# Fitting a Nanobody to a DUF3644 Domain

A tryptophan sits on a helix of our target, a DUF3644 domain-containing protein from Actinomycetes. Its broad ring offers a nanobody a generous surface to grip, with other oily patches and charged side chains nearby.

The target: MPRESYNVRILRSKAIASLRTGVAAFNGLDDDARTTTVLLHLQHAFEMLLKAILEAKKDAGVFDKRTQKSISLERAINRCQQIGAVKLTDEEAGVIRHLDAMRDAEQHWHLVVDEGLLYHNARTAVTLFDDLLQRVFSENLSDHIPK

The starting nanobody: EVQLLESGGGLVQAGDSLRLSCAASGRFFLLLIMGWFRQAPGKEREFVAAIIWPSGITYYADSVKGRFTISRDNAKNTVYLQMNSLKPEDTAIYYCAALVLTESDDSGYYRKNEYWGQGTQVTVSS

Computed backbone of the complex, before any changes:
Amino acid sequence: MPRESYNVRILRSKAIASLRTGVAAFNGLDDDARTTTVLLHLQHAFEMLLKAILEAKKDAGVFDKRTQKSISLERAINRCQQIGAVKLTDEEAGVIRHLDAMRDAEQHWHLVVDEGLLYHNARTAVTLFDDLLQRVFSENLSDHIPK
Amino acid sequence: EVQLLESGGGLVQAGDSLRLSCAASGRFFLLLIMGWFRQAPGKEREFVAAIIWPSGITYYADSVKGRFTISRDNAKNTVYLQMNSLKPEDTAIYYCAALVLTESDDSGYYRKNEYWGQGTQVTVSS
Repeated sequence: MPRESYNVRILRSKAIASLRTGVAAFNGLDDDARTTTVLLHLQHAFEMLLKAILEAKKDAGVFDKRTQKSISLERAINRCQQIGAVKLTDEEAGVIRHLDAMRDAEQHWHLVVDEGLLYHNARTAVTLFDDLLQRVFSENLSDHIPK
Repeated sequence: EVQLLESGGGLVQAGDSLRLSCAASGRFFLLLIMGWFRQAPGKEREFVAAIIWPSGITYYADSVKGRFTISRDNAKNTVYLQMNSLKPEDTAIYYCAALVLTESDDSGYYRKNEYWGQGTQVTVSS
């Protein structure tokens, strides 16, 4: 029987671990670094997840042997929109792009992200992450996150 | 390769309104964020307002909330800052800034670059 590759398992495991860290930071920390930690780990989670999806679907563009570079998040988004078995929608791509833009704004422009806005975007992101896990890997996020 | 062109600054009196514009031009793949910063003489540059380009969601500094409105025209790659109820404290050089995805020389890779305009003076007299 065909088996999931080692690279797919590692990338998916890293994606789930990053998501858990982001969720834990949102729920458990009450300090000035909470917004930064949540945004960093949620964005990283999607980057790893999309790469795992592309590896699982055997997309040739995840790693370029010639340049030794992994694809950018934006290119991974575009490729996931084009793969029929994935069919990342424009709305779903927008969620990931918004999260990435919030992280960039916070890191590079030192914007203070409102707690309510952070909460809303984190809930939306976690829901999308779970939807993609189910869609592509037939897994549920609840199987990997306590409680 | 990306240029930000600000306009709309000037001298006004306290309580007046003013509208700034900033158009992005040049070679790029996608706008991510556009926004406004300001710097008064002898002070550090501070954030004013920003708009996340894909979603249209906006952010404001506390000092301008309720008085300033940021908006965009997607077709023109232009951001606007409507400044109402201006105060002498709003006097500054206003800079447009953008975070943009550009294509690197290596095909298939995108780079995030930050660009700044030259600034436009806003002076609010009492």

All structures and binding changes here are computational predictions, not measurements. Numbering runs sequentially along each chain, without an antibody scheme. Every mutation is in the nanobody and is compared with the working design, the best so far.

## Leu30Arg

Problem: Does Leu30Arg give the target a stronger partner than the starting design?

Solution: Yes, a stronger partner is predicted. In CDR1, the first binding loop, leucine only grazes the target's Glu74 and Arg97. Arginine forms a salt bridge with Glu74 and lies against Arg97. The attraction apparently outweighs the cost of bringing like charges together. This becomes the working design.

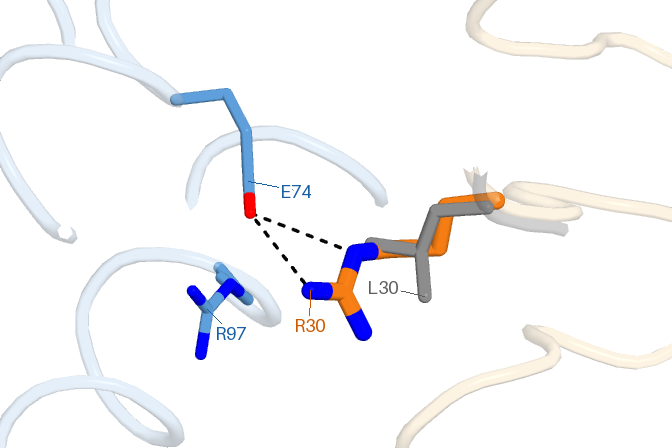
Leu30Arg beside Glu74 and Arg97, with the old side chain gray, the new one orange and target residues blue. Dashes in these pictures mark polar contacts in a single prediction; the text counts only contacts that most of the models share.

## Ile57Asp, Leu101Lys, Ser107Asp and Tyr109Ser

Problem: Suppose we swap in these four mutations. Is that an upgrade for binding?

Solution: No, a predicted downgrade. In CDR3, Lys101 forms salt bridges with the target's Glu74 and Asp100, and Asp107 with its Lys69. But Ser109 gives up tyrosine's hold on target Lys69 and Ile71, while Asp57 in CDR2 hydrogen-bonds to target His98 and loses Leu117. The new charge pairs may not repay the lost nonpolar contact.

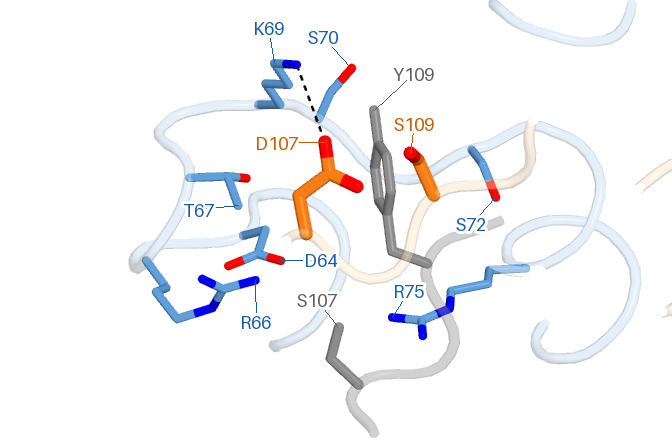
Tyr109Ser and Ser107Asp near target Thr67, Lys69 and Arg75.

## Tyr110Arg

Problem: Is the Tyr110Arg variant a stronger binder?

Solution: No, it is predicted to be weaker. This CDR3 tyrosine rests against the target's Glu74, whereas arginine only skims Ser72, Glu74, Arg75 and Asn78. A flat ring probably suits this surface better than a flexible, positive chain beside Arg75.

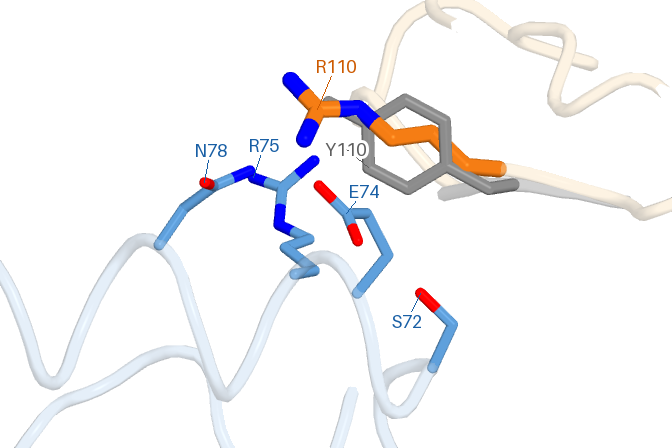
Tyr110Arg with target Ser72, Glu74, Arg75 and Asn78.

## Leu101Arg

Problem: What is our best estimate: does Leu101Arg strengthen, weaken or preserve binding?

Solution: It weakens binding, by this estimate. Leucine leans on the target's Glu74, while arginine leaves it for a salt bridge with Asp100. Charged groups must shed water to pair up, which may make this a poor trade.

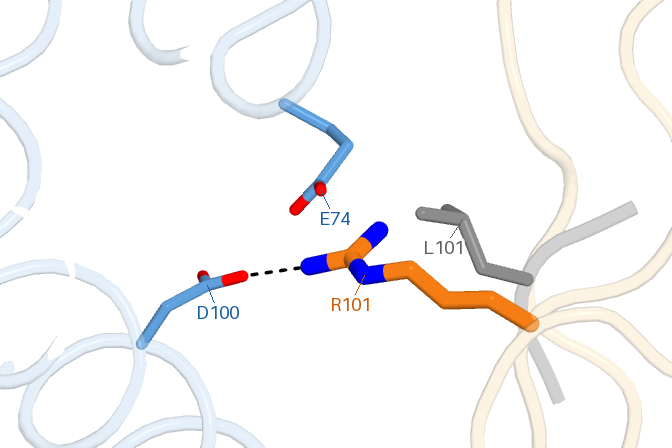
Leu101Arg with target Glu74 and Asp100.

## Phe29Pro, Leu101Thr, Ser107Thr and Tyr109Arg

Problem: What do these mutations do to binding?

Solution: Nothing, or nearly so, in the prediction. Pro29 and Thr101 both let go of the target's Glu74, and Thr107 stays peripheral. Arg109 keeps contact with target Lys69 and hydrogen-bonds to Ser70's backbone. Since threonine seems tolerable at 101 here, losing Glu74 may not fully explain arginine's cost there. The working design stays.

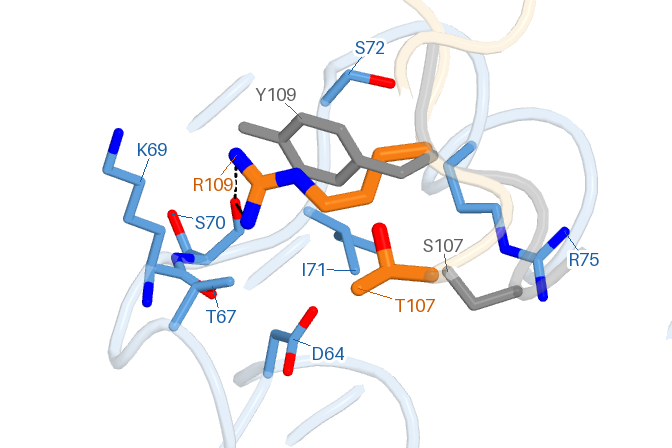
Tyr109Arg and Ser107Thr near target Thr67, Lys69 and Ser70.

## Tyr59Ile, Thr102Tyr, Ser107Thr and Lys112Val

Problem: Does this set give the target a stronger partner than the working design?

Solution: Yes, a far stronger one, as modelled. In CDR2, Tyr59 contacts the target's Leu111 and Val113, whereas Ile59 settles against Met102 and Leu117, a natural match for an oily side chain. In CDR3, Lys112 pairs with target Asp100 and Asp104 but sits near the like-charged Arg103. Valine trades all that for contact with His108.

Tyr102 makes no lasting contact and Thr107 very little. Elsewhere, the nanobody's Leu32, Ile52 and Pro54 gain contacts, while its Glu114 loses a hydrogen bond to target Trp109. Better nonpolar fit is a plausible reason, though no mutation is isolated. All four carry forward.

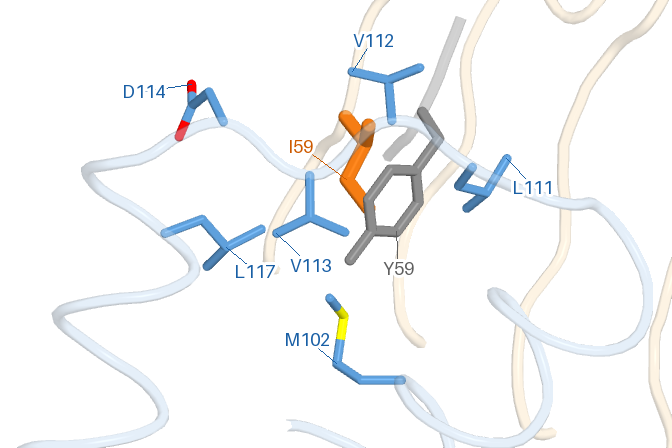
Tyr59Ile among target Met102, Leu111, Val113 and Leu117.

## Arg30Ser, Glu103Asp, Tyr109Arg and Val112Arg

Problem: Would swapping these in be an upgrade for binding?

Solution: No, a large computed downgrade. Ser30 loses the salt bridge to the target's Glu74, and the shorter Asp103 loses one to Arg75. Arg109 bonds to target Ser70's backbone. Arg112 leaves target His108 and recreates the old lysine's arrangement with Asp100, Asp104 and Arg103. Undoing features of the earlier gains probably contributes.

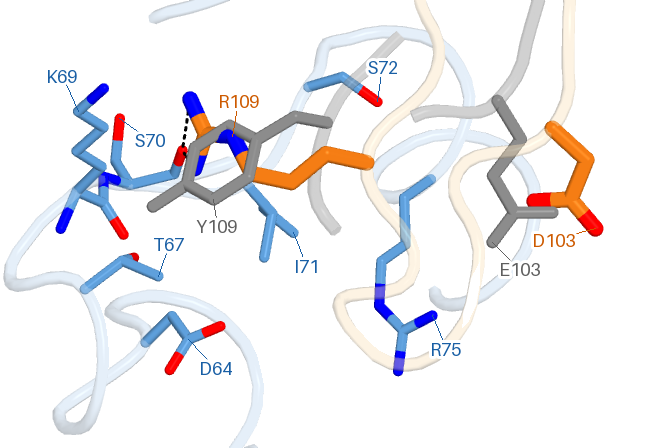
Tyr109Arg and Glu103Asp near target Lys69, Ser70 and Arg75.

## Ser55Gly and Ile59Leu

Problem: Is this double variant a stronger binder?

Solution: No, it is expected to be much weaker. Glycine removes the CDR2 serine's hydrogen bond to the target's His98. Leucine, isoleucine's differently branched isomer, loses target Met102 and only brushes Leu111 and Leu117. Shape may matter as much as oiliness, but either mutation could be responsible.

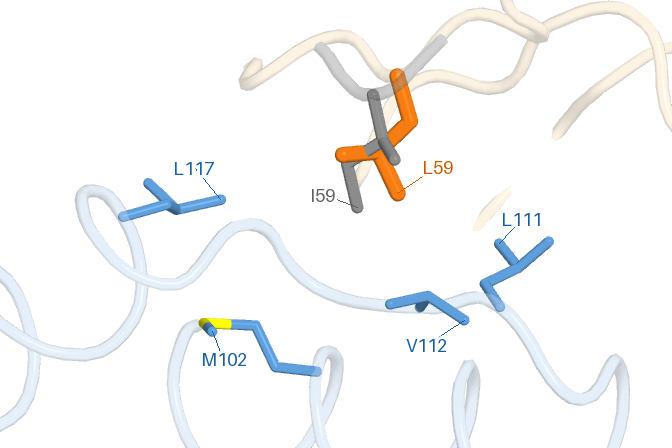
Ile59Leu with target Met102, Leu111 and Leu117.

## Pro54Val and Ser104Asp

Problem: Do Pro54Val and Ser104Asp strengthen, weaken or preserve binding?

Solution: They strengthen it, by this estimate. In CDR2, proline touches the target's Arg97 and Ala101, while valine touches Arg97 and His98 and may let the loop settle more comfortably. Nanobody position 104 has no persistent contact either way, though its new charge could act at a distance. Both mutations join the working design.

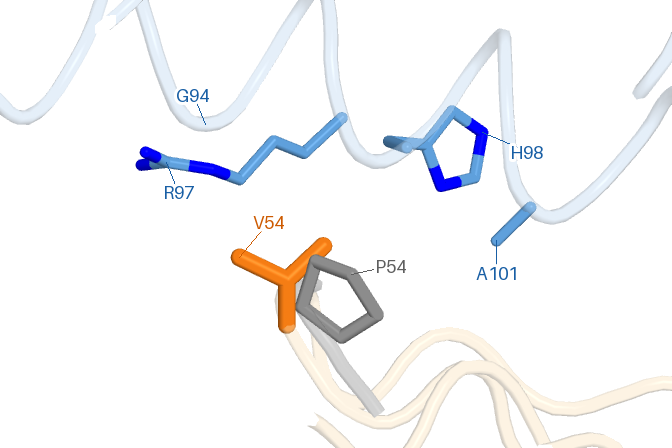
Pro54Val with target Gly94, Arg97, His98 and Ala101.

## Phe29Pro and Ile33Leu

Problem: What is the binding consequence of this CDR1 pair?

Solution: Decline, the prediction says. Leu33 keeps the target's Ala105 and Trp109 and adds Ala101, but Pro29 drops Glu74. In CDR3, Leu99, Leu101 and Tyr110 also lose contacts, although Glu103 gains a hydrogen bond. The pair may unsettle that neighboring loop.

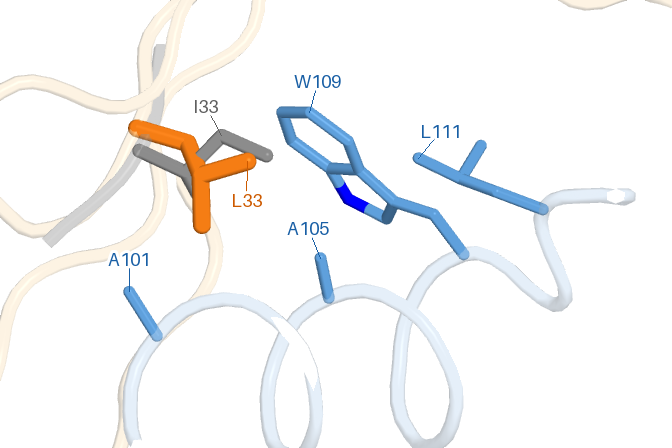
Ile33Leu with target Ala101, Ala105 and Trp109.

## Ile52Gly

Problem: Does Ile52Gly give the target a stronger partner?

Solution: No, a far weaker one is predicted. This CDR2 isoleucine nestles against the target's His98, Ala101 and Met102. With glycine, the nanobody cannot be placed reliably at all. Removing the side chain likely leaves a hollow and loosens the loop, suggesting that Ile52 is an anchor.

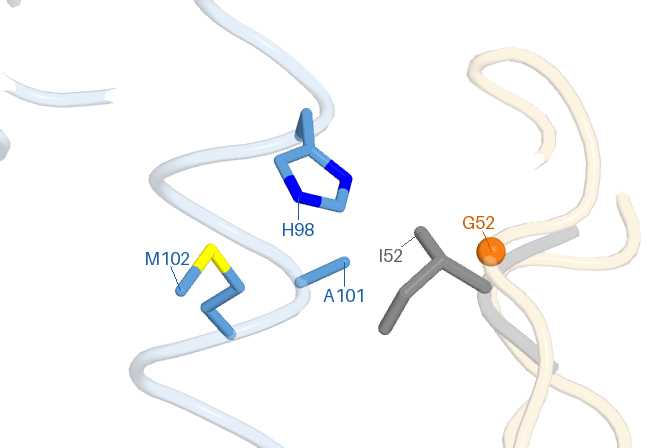
Ile52Gly with target His98, Ala101 and Met102.

## Ser55Tyr, Ala98Val, Leu99Phe and Glu103Trp

Problem: Suppose we put in these larger side chains. Is binding upgraded?

Solution: No, the model gives a steep downgrade. Tyr55 loses serine's hydrogen bond to the target's His98, and Phe99 loses leucine's contact with His108. Val98 remains at the fringe of target Trp109, and Trp103 finds no partner. The whole nanobody shifts, breaking Arg30's salt bridge, perhaps because the extra bulk does not fit.

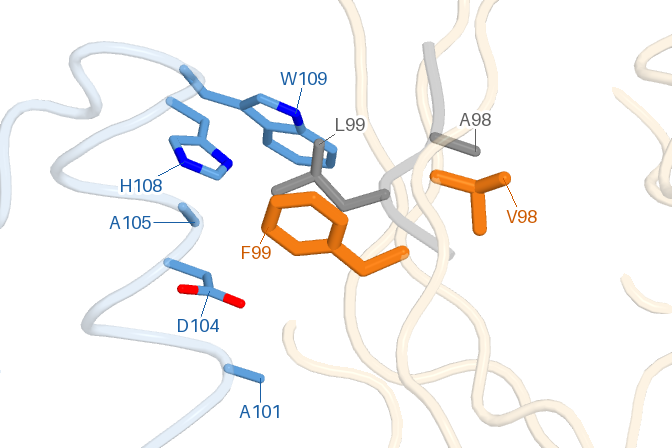
Leu99Phe and Ala98Val near target Asp104, Ala105, His108 and Trp109.

## Thr107Glu

Problem: Is the Thr107Glu variant a stronger binder?

Solution: No, it is predicted to bind about as well. Threonine grazes the target's Arg75, and glutamate makes a backbone hydrogen bond with it, but no salt bridge. This part of CDR3 seems to contribute little, so Thr107 stays.

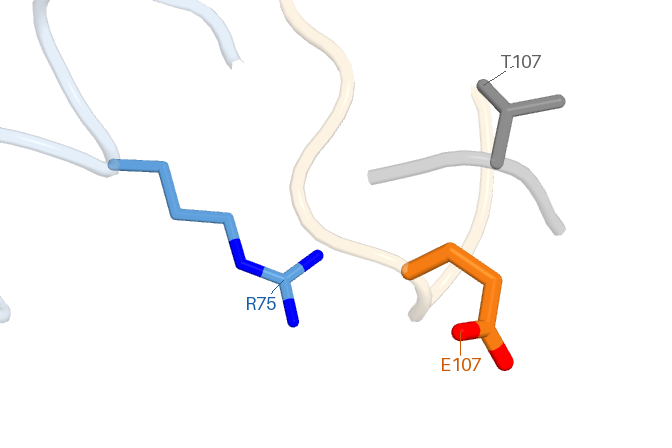
Thr107Glu beside target Arg75, with the old binder laid onto the new pose.

## Tyr109Leu

Problem: Does Tyr109Leu strengthen, weaken or preserve binding?

Solution: It preserves binding, by this estimate. The nanobody's tyrosine lies along the target's Lys69, while leucine has no lasting contact. Touching a flexible loop lysine appears to be worth little. The working design is unchanged.

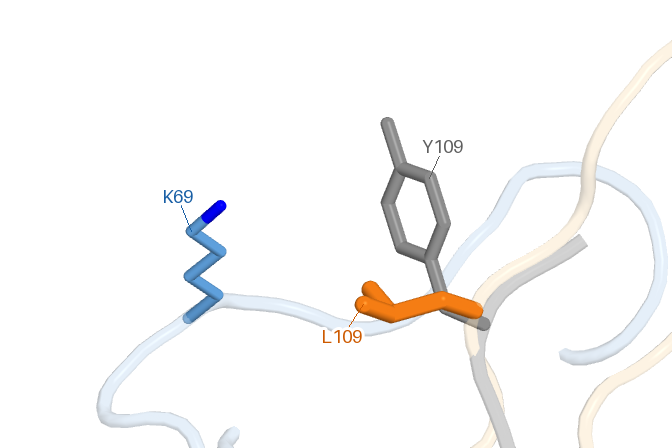
Tyr109Leu beside target Lys69.

## Glu114Asp

Problem: What is the binding consequence of Glu114Asp?

Solution: Negligible, as computed. This CDR3 glutamate, again hydrogen-bonded to the target's Trp109, becomes a shorter aspartate that hardly reaches His108 or Trp109. The bond looks dispensable, perhaps because water can replace it. Glu114 is retained.

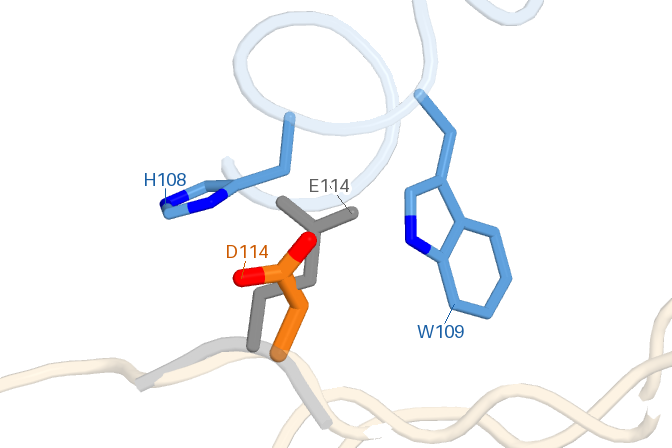
Glu114Asp with target His108 and Trp109.

## Tyr109Arg

Problem: Does Tyr109Arg on its own give the target a stronger partner?

Solution: No, an equivalent one in the prediction. Arginine keeps the target's Lys69, adds Thr67 and hydrogen-bonds to Ser70's backbone, yet earns no place in the working design. It is therefore an unlikely cause of the earlier drop alongside Arg30Ser, Glu103Asp and Val112Arg.

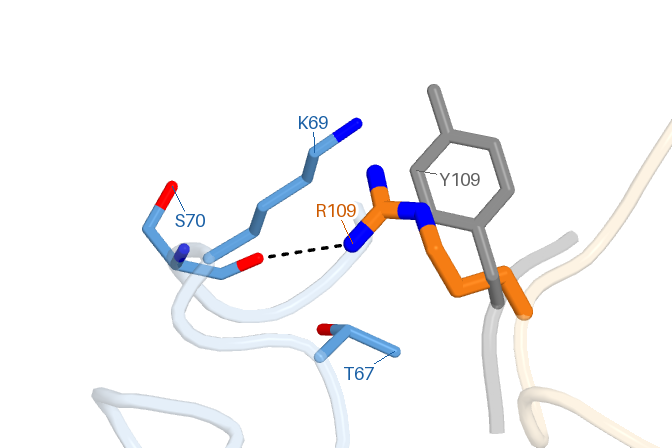
Tyr109Arg with target Thr67, Lys69 and Ser70.

## Phe29Pro, Arg30Ser, Ile59Tyr and Tyr110Arg

Problem: Would these four mutations be an upgrade for binding?

Solution: No, a major predicted downgrade. Pro29 and Ser30 both release the target's Glu74. Arg110 leaves it too, pairing with target Asp100 and Asp104 close to Arg103. Tyr59 abandons target Met102 for Leu111 and Val113, and the nanobody shifts position. Losing so much support around Glu74 plausibly contributes.

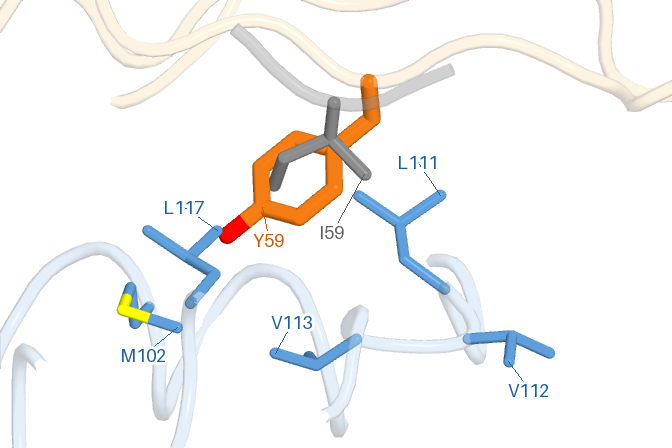
Ile59Tyr among target Met102, Leu111, Val113 and Leu117.

## What this target wants

The best design carries Leu30Arg, Pro54Val, Tyr59Ile, Thr102Tyr, Ser104Asp, Ser107Thr and Lys112Val. Its interface is modelled confidently, and its predicted binding is far better than the start's.

Its sequence: EVQLLESGGGLVQAGDSLRLSCAASGRFFRLLIMGWFRQAPGKEREFVAAIIWVSGITIYADSVKGRFTISRDNAKNTVYLQMNSLKPEDTAIYYCAALVLYEDDDTGYYRVNEYWGQGTQVTVSS

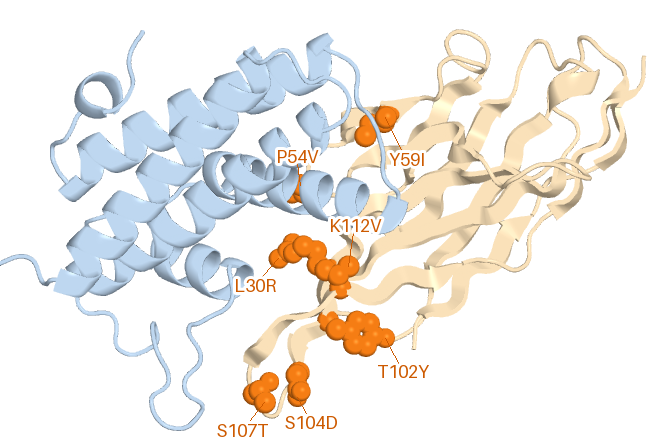
The final complex, with the target pale blue, the nanobody pale orange and changed side chains as orange spheres.

The predictions favor a snug, largely nonpolar center. The nanobody's Ile33, Phe37, Ala97 and Leu99 surround target Trp109. Ile52, Val54, Ile57 and Ile59 cover the target's patch of His98, Met102 and Leu117, with the small, polar Ser55 bonding to His98. Val112 meets target His108. Ile52 has the clearest individual support, while evidence for the others comes from contacts or combined mutations.

Around target Glu74, the predictions favor a positive Arg30, an uncharged Leu101 and an aromatic Tyr110. Nanobody positions 107, 109 and 114 tolerate the single substitutions tried.

The predictions argue against hollowing out position 52, adding bulk at several central positions at once, or chasing salt bridges to target Asp100 and Asp104. Every mutant that introduces such a bridge is predicted to bind more weakly.